# A nanobody against small, acid-soluble spore protein H

A proline stood out in one loop of the target, small, acid-soluble spore protein H from Bacillales. Tyrosine and leucine side chains from the starting nanobody (VHH) gathered around its ring.

Target sequence: MNTQRAKEIAESPRMIHVTYNGMPIFIQHVDEEQDMARIYPLDNPEHEQEVPVRQLKEENKEHF

Starting nanobody: AVQLQASGGGFVQPGGSLRLSCAASGFTVSRYTMGWFRQAPGKEREFVSAIRAKVYRTYYADSVKGRFTISRDNSKNTVYLQMNSLRAEDTATYYCAAVKYDPGELLDPSEYDYWGQGTQVTVSS

Modelled complex:
Amino acid sequence: MNTQRAKEIAESPRMIHVTYNGMPIFIQHVDEEQDMARIYPLDNPEHEQEVPVRQLKEENKEHF
Amino acid sequence: AVQLQASGGGFVQPGGSLRLSCAASGFTVSRYTMGWFRQAPGKEREFVSAIRAKVYRTYYADSVKGRFTISRDNSKNTVYLQMNSLRAEDTATYYCAAVKYDPGELLDPSEYDYWGQGTQVTVSS
Repeated sequence: MNTQRAKEIAESPRMIHVTYNGMPIFIQHVDEEQDMARIYPLDNPEHEQEVPVRQLKEENKEHF
Repeated sequence: AVQLQASGGGFVQPGGSLRLSCAASGFTVSRYTMGWFRQAPGKEREFVSAIRAKVYRTYYADSVKGRFTISRDNSKNTVYLQMNSLRAEDTATYYCAAVKYDPGELLDPSEYDYWGQGTQVTVSS
């Protein structure tokens, strides 16, 4: 996804479904200058990591 | 044991200000999403404001934007709600609530696991 969309998702009061390499994650913070995001897996919230925003994929559950 | 103690409510005239406090024990507030909800008699509990776990990201109901400010003081393990320009429609019991990490629907009271007993705010001339 692009960095602007990732920031919108991170700021949303609703959970928008995002995956990293197929793993469901929460976007905790987006660094717009570096195009990086701090994320954690939904089933392992203590495993935080920073990944390129381009490697995040938005899932289409919001259309329902 | 996890406990939330809401305080700071009272009687105030329209246009006045109050600051609510929600002191937490049994957990670290910075690891929890903390929210303020309110309920007037005969109405459903409604979202007022929240602050996300770990990051300083804040949310407000449209009816309170620009008048209320949520803040978190990690050294005191306490969340605050500064209420300015109070109106009669703000009269309610105010509850603080907590959930570990980030809820799926931040505005939904059913997403929060821990609740304080509430503090009464009454705005009347």

That proline, P13, followed the target's helical residues A10 and E11. The site also included strand residues F26, Q28 and Y40, and a loop carrying P45, E46 and E48. Nanobody numbering here is sequential along the chain, and its binding loops are called CDR1, CDR2 and CDR3.

All structures and outcomes were computed, so they are plausible estimates and not measurements. Each variant was made from, and compared with, the best design at that point, called the parent.

## CDR2 beside the target's helix

R57->L, in CDR2, gave a far poorer predicted binder. The arginine had rested against target A10 and E11 and donated a hydrogen bond to the backbone of Q28. Leucine is shorter and its side chain cannot form that bond, which may explain why the variant could not be placed reliably on the target.

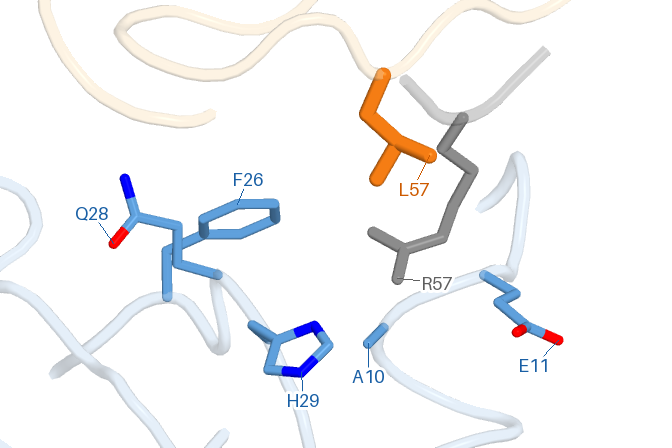
R57->L, with the old side chain in gray, the new one in orange, and target A10, E11, F26, Q28 and H29 in blue. The close-ups each come from a single predicted structure, whose polar contacts are dashed; some don't hold up in repeat predictions, and the text doesn't count them.

Y59->R, further along CDR2, was predicted to diminish binding greatly. The tyrosine had lain along target E11, S12 and P13, hydrogen-bonding to the E11 backbone. No dependable arrangement emerged with arginine. A flat ring probably suited this stretch better than a flexible, charged chain, even with a glutamate nearby.

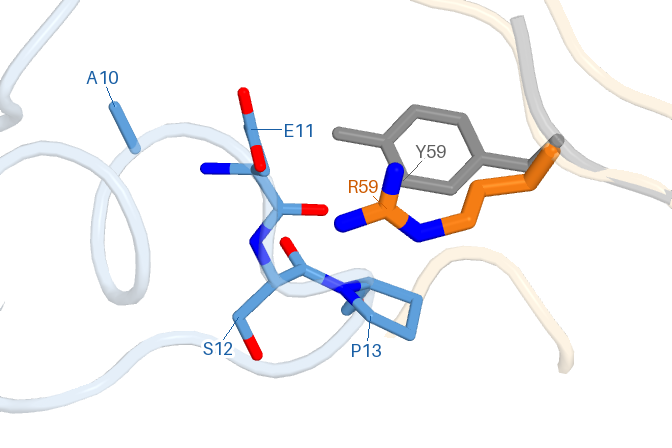
Y59->R laid onto the parent's pose, beside target A10, E11, S12 and P13.

## CDR1 and CDR2 across the site

With R31->I in CDR1, the nanobody became a better predicted binder. The arginine had formed a salt bridge with target E46, whereas isoleucine made no lasting contact with the target. The contacts alone did not explain the gain, though an exposed salt bridge often barely repays the cost of pulling its charges out of water. This variant became the parent.

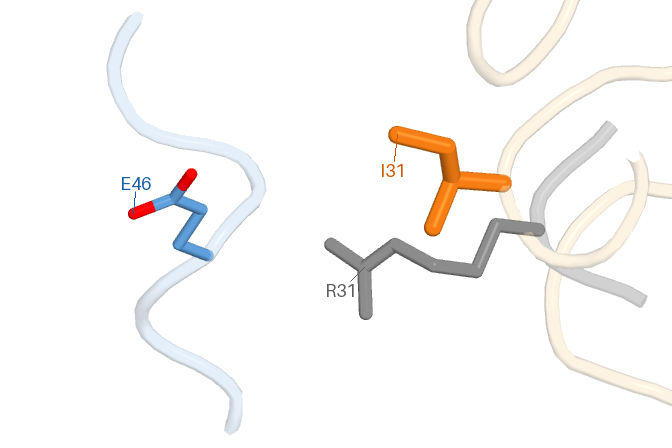
R31->I shown with target E46.

R57->I, back in CDR2, was predicted to diminish binding sharply. In this parent, arginine hydrogen-bonded to the backbones of target A10 and Q28 while lying against A10 and E11. Isoleucine, like leucine, left the docking uncertain, suggesting that hydrophobic bulk could not replace a long side chain able to reach backbone carbonyls.

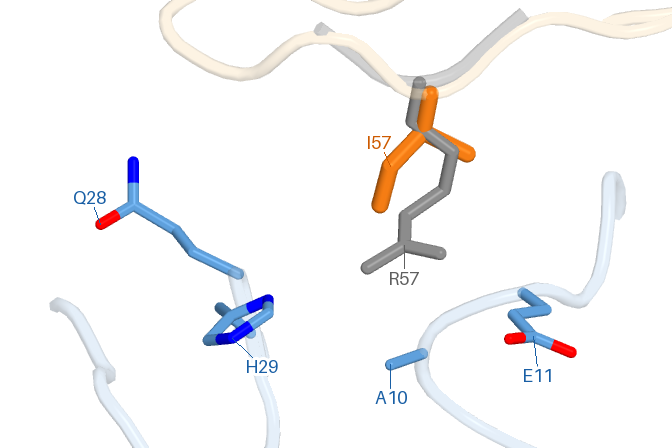
R57->I near target A10, E11, Q28 and H29.

## Around the target's strands and proline loop

The CDR3 mutation P103->Y produced a much poorer predicted binder. The proline had only grazed target M15, so lost contact hardly accounted for the result, and the tyrosine variant had no trustworthy placement. Proline restricts the backbone and may have held CDR3 in shape; alternatively, the larger ring may not have fitted.

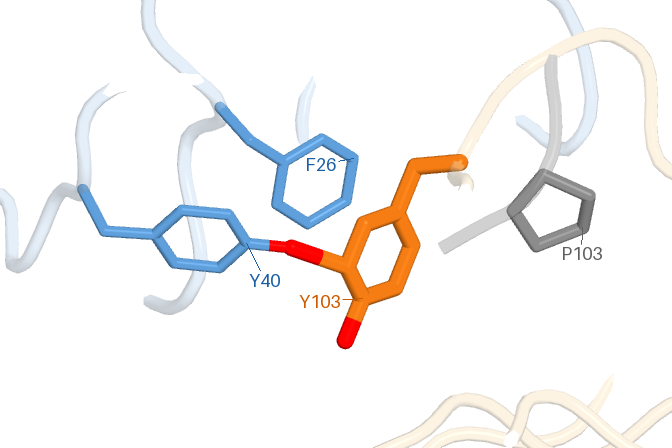
P103->Y with target F26 and Y40.

In CDR2, V55->Q was predicted to diminish binding by a wide margin. Valine had sat against target Q28, on a strand. Although glutamines can hydrogen-bond to each other, no convincing complex was obtained. The position may have needed a compact, nonpolar side chain more than an additional polar partner.

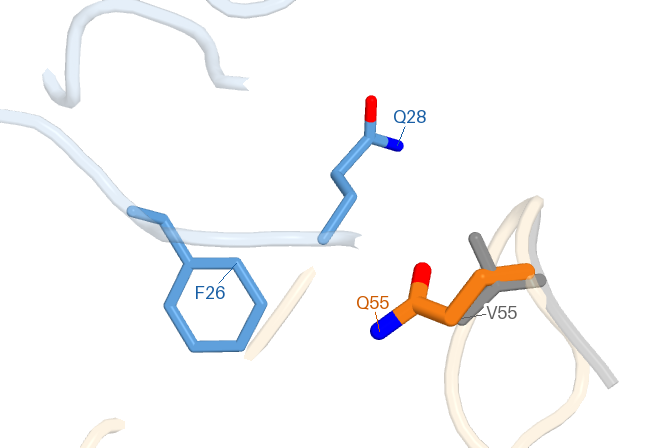
V55->Q beside target F26 and Q28.

E105->Q, in CDR3, was predicted to boost binding. Glutamate had both leaned on target R14 and formed a salt bridge with it; glutamine, similar in shape but neutral, kept only the packing. The charge pair therefore seemed dispensable, although the contacts did not reveal why the amide did better. Q105 joined I31 in the parent.

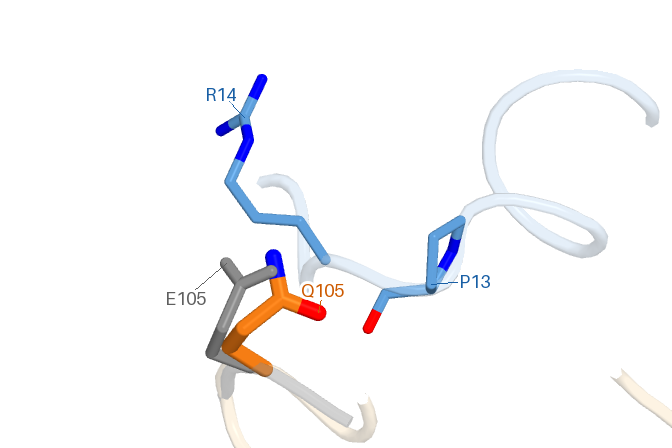
E105->Q next to target P13 and R14.

Reversing a CDR3 charge with D102->K made a far poorer predicted binder. Aspartate had nestled against target F26 and hydrogen-bonded to Y40. With lysine, the nanobody's position became doubtful. A short carboxylate can accept a bond from a tyrosine hydroxyl, while lysine cannot, and its extra length was perhaps hard to accommodate beside these rings.

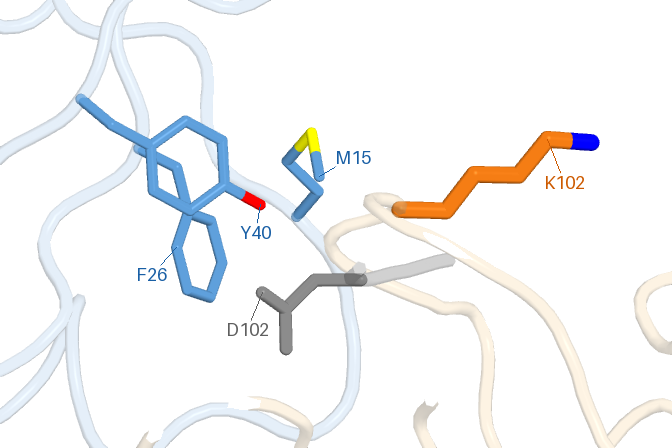
D102->K superimposed on the parent's pose, with target M15, F26 and Y40.

L107->V, also in CDR3, was predicted to diminish binding severely. Leucine had pressed against target P13, and the valine variant found no well-defined fit. Both side chains are hydrophobic, but valine is shorter and branches closer to the backbone, so it plausibly fell short of the proline ring.

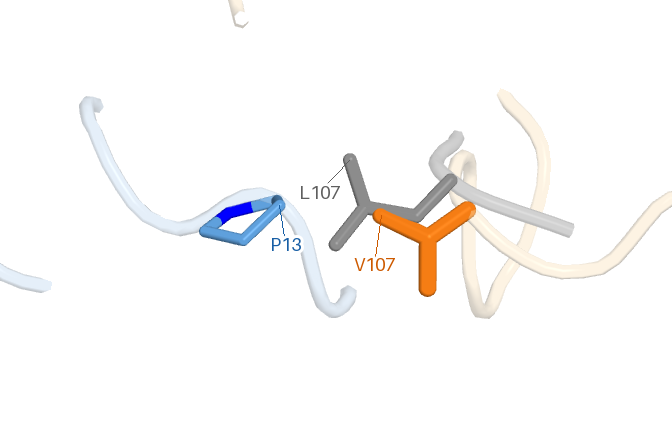
L107->V alongside target P13.

## Facing the target's F26 and P45

R52->K kept a positive charge in CDR2 and yielded a much poorer predicted binder. Arginine had hydrogen-bonded to the backbones of target S12 and P13 while resting on F26. The lysine variant could not be docked with confidence. Charge alone was apparently insufficient: lysine lacks the flat guanidinium group that can lie against a ring while donating hydrogen bonds from its edge.

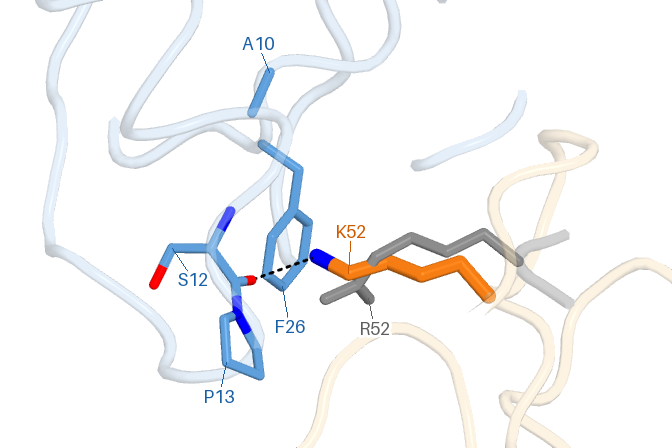
R52->K among target A10, S12, P13 and F26.

For Y101->D in CDR3, the prediction was greatly diminished binding. Tyrosine had covered target P45, a common pairing of aromatic and proline rings, and its replacement left the binding mode unresolved. Aspartate offered little surface for such packing and may also have been repelled by nearby target E46 and E48.

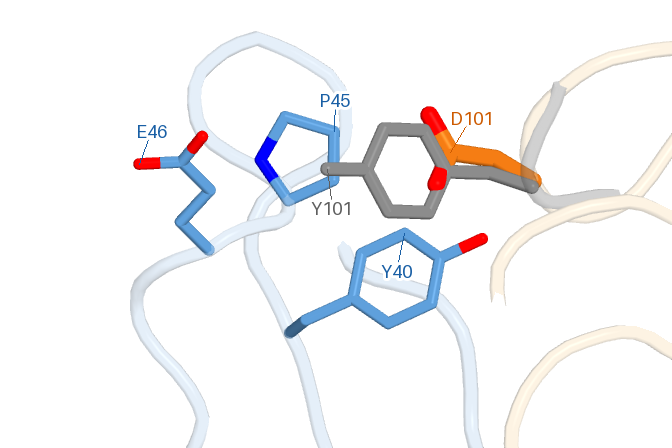
Y101->D laid onto the parent's pose, near target Y40, P45 and E46.

The CDR2 variant R52->I was a far poorer predicted binder. Isoleucine could in principle have supplied a nonpolar surface for target F26, but not arginine's hydrogen bonds to the S12 and P13 backbones. The lack of a credible complex suggested that a greasy side chain was not enough here.

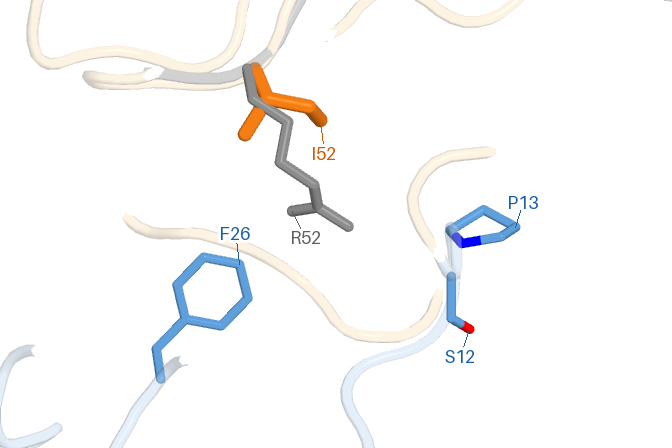
R52->I overlaid on the parent's pose, with target S12, P13 and F26.

At the same position, R52->N was predicted to diminish binding steeply. Asparagine can donate hydrogen bonds, but it was probably too short to span the target's loop backbone and F26 as arginine had. Its placement was again uncertain. Neither charge, hydrophobicity nor a small polar group had substituted for R52, which stayed in the parent.

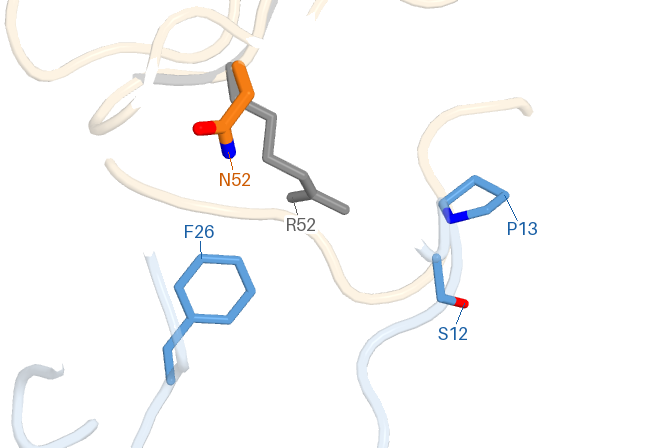
R52->N set onto the parent's pose, beside target S12, P13 and F26.

## The target's charged loop residues R14 and E48

Q105->D, in CDR3, left predicted binding about the same. Aspartate lay against target R14, as glutamine had. Because a negative charge returned at no evident cost, the earlier gain from replacing glutamate was unlikely to reflect charge removal alone. The parent kept Q105.

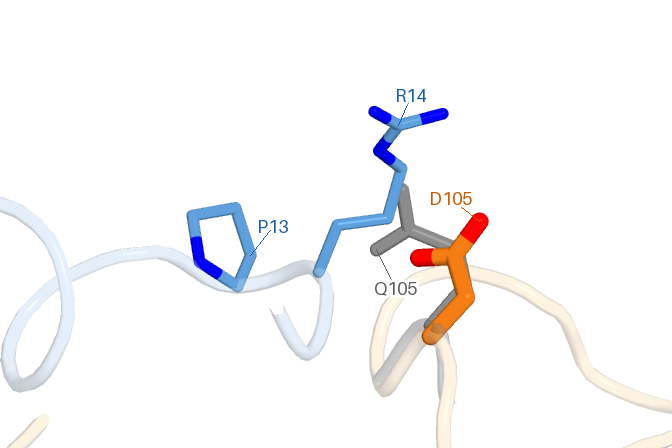
Q105->D with target P13 and R14.

K54->I, in CDR2, resulted in a much poorer predicted binder. Lysine had run alongside target E48, formed a salt bridge with it and hydrogen-bonded to the backbone of P45. Isoleucine could provide neither polar interaction, a likely reason that this variant had no settled position against the acidic loop.

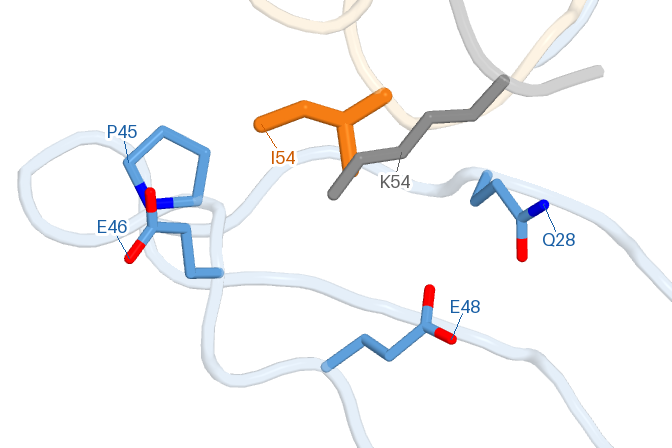
K54->I near target Q28, P45, E46 and E48.

A smaller branched side chain, introduced by K54->V, was also predicted to diminish binding greatly. Valine lacked the amino group that had reached target E48 and the P45 backbone, and no reliable fit was found. Together with isoleucine, it pointed to a need for reach and positive charge, although these variants could not separate the two.

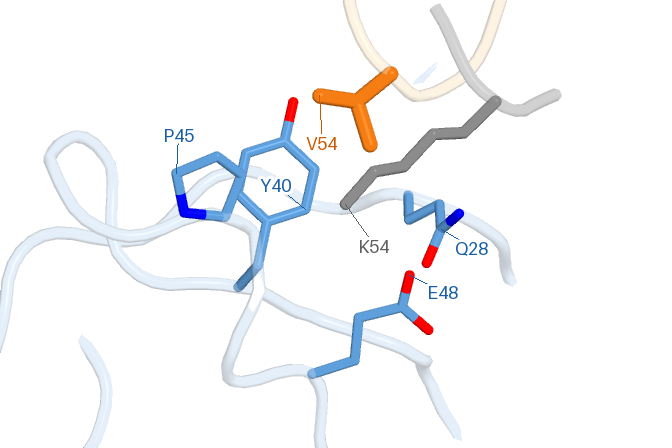
K54->V among target Q28, Y40, P45 and E48.

In CDR3, Q105->N made neither a clearly better nor a clearly poorer predicted binder. The shorter amide still rested on target R14. With glutamine, aspartate and asparagine faring alike, the position seemed to tolerate some variation in length and charge, and glutamate's disadvantage remained unexplained. Q105 was retained.

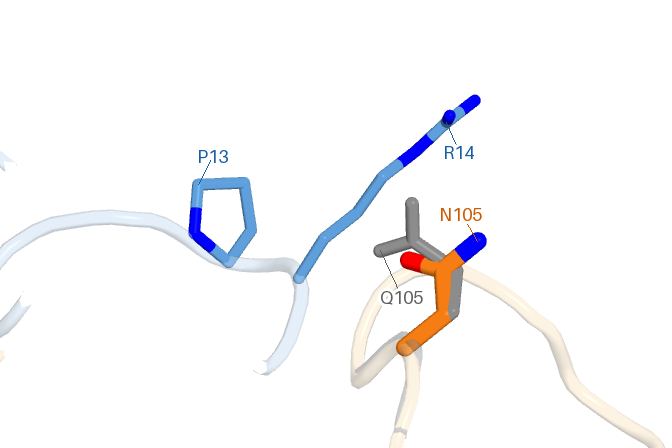
Q105->N beside target P13 and R14.

## CDR3 along the target's M15

G104->K, in CDR3, was predicted to boost binding. Glycine had formed a backbone-to-backbone hydrogen bond with target M15. Lysine preserved it and added packing against M15 and F64. Since both are nonpolar, the gain plausibly came from lysine's long hydrocarbon stem, though a role for its charge was not excluded. K104 was carried forward.

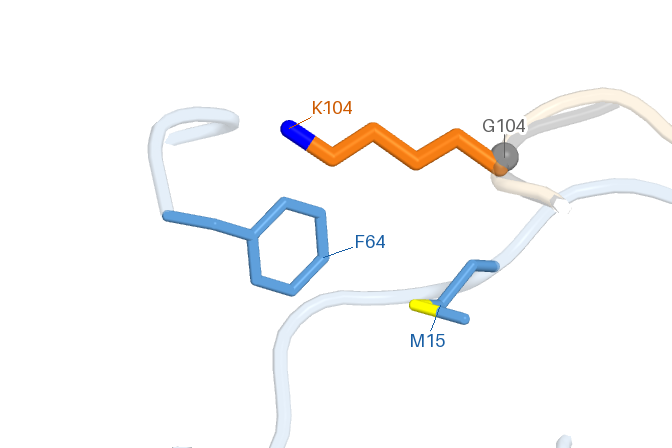
G104->K with target M15 and F64.

## The interface as a whole

The best design combined R31->I, E105->Q and G104->K. It was a far better predicted binder than the starting nanobody, and its interface was modelled with confidence.

Final nanobody: AVQLQASGGGFVQPGGSLRLSCAASGFTVSIYTMGWFRQAPGKEREFVSAIRAKVYRTYYADSVKGRFTISRDNSKNTVYLQMNSLRAEDTATYYCAAVKYDPKQLLDPSEYDYWGQGTQVTVSS

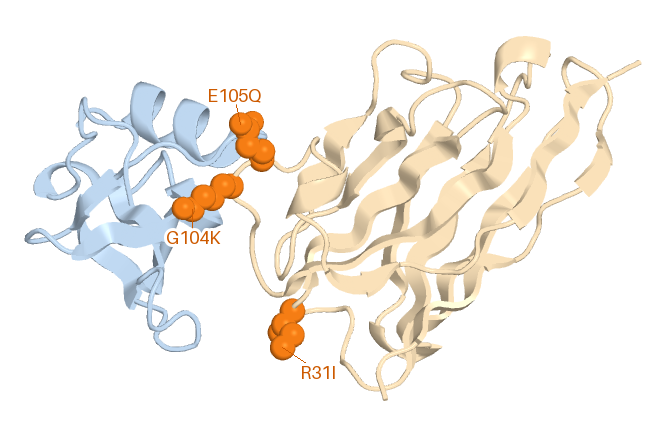
The whole final complex, with the target in pale blue, the nanobody in pale orange and the side chains that differ from the start as orange spheres.

The predictions favored a binder that used CDR2 and CDR3 to hydrogen-bond to the target's exposed backbone and cover its rings. In CDR2, that meant long hydrogen-bond donors: R52 at target S12 and F26, R57 at the A10 and Q28 backbones, and positively charged K54 at E48. It also meant aromatic Y59 along target E11 to P13, and compact V55.

In CDR3, they favored aromatic Y101 on target P45, the short acceptor D102 at Y40 and F26, and proline at 103. Binder L106 and L107 covered target P13, with L106 also bonding to its backbone, although L106 was never varied. Position 104 benefited from a side chain long enough to meet target M15 and F64, while 105 accepted glutamine, asparagine or aspartate against R14. In CDR1, isoleucine was preferred to arginine at 31.

The predictions argued against replacing the long basic residues of CDR2, even with lysine at 52, exchanging the contacting tyrosines for charged residues, reversing the charge at 102, shortening L107, or putting larger, more polar side chains at 55 and 103. Salt bridges had to be judged individually: those from binder positions 31 and 105 were expendable, whereas both replacements of K54 greatly diminished predicted binding.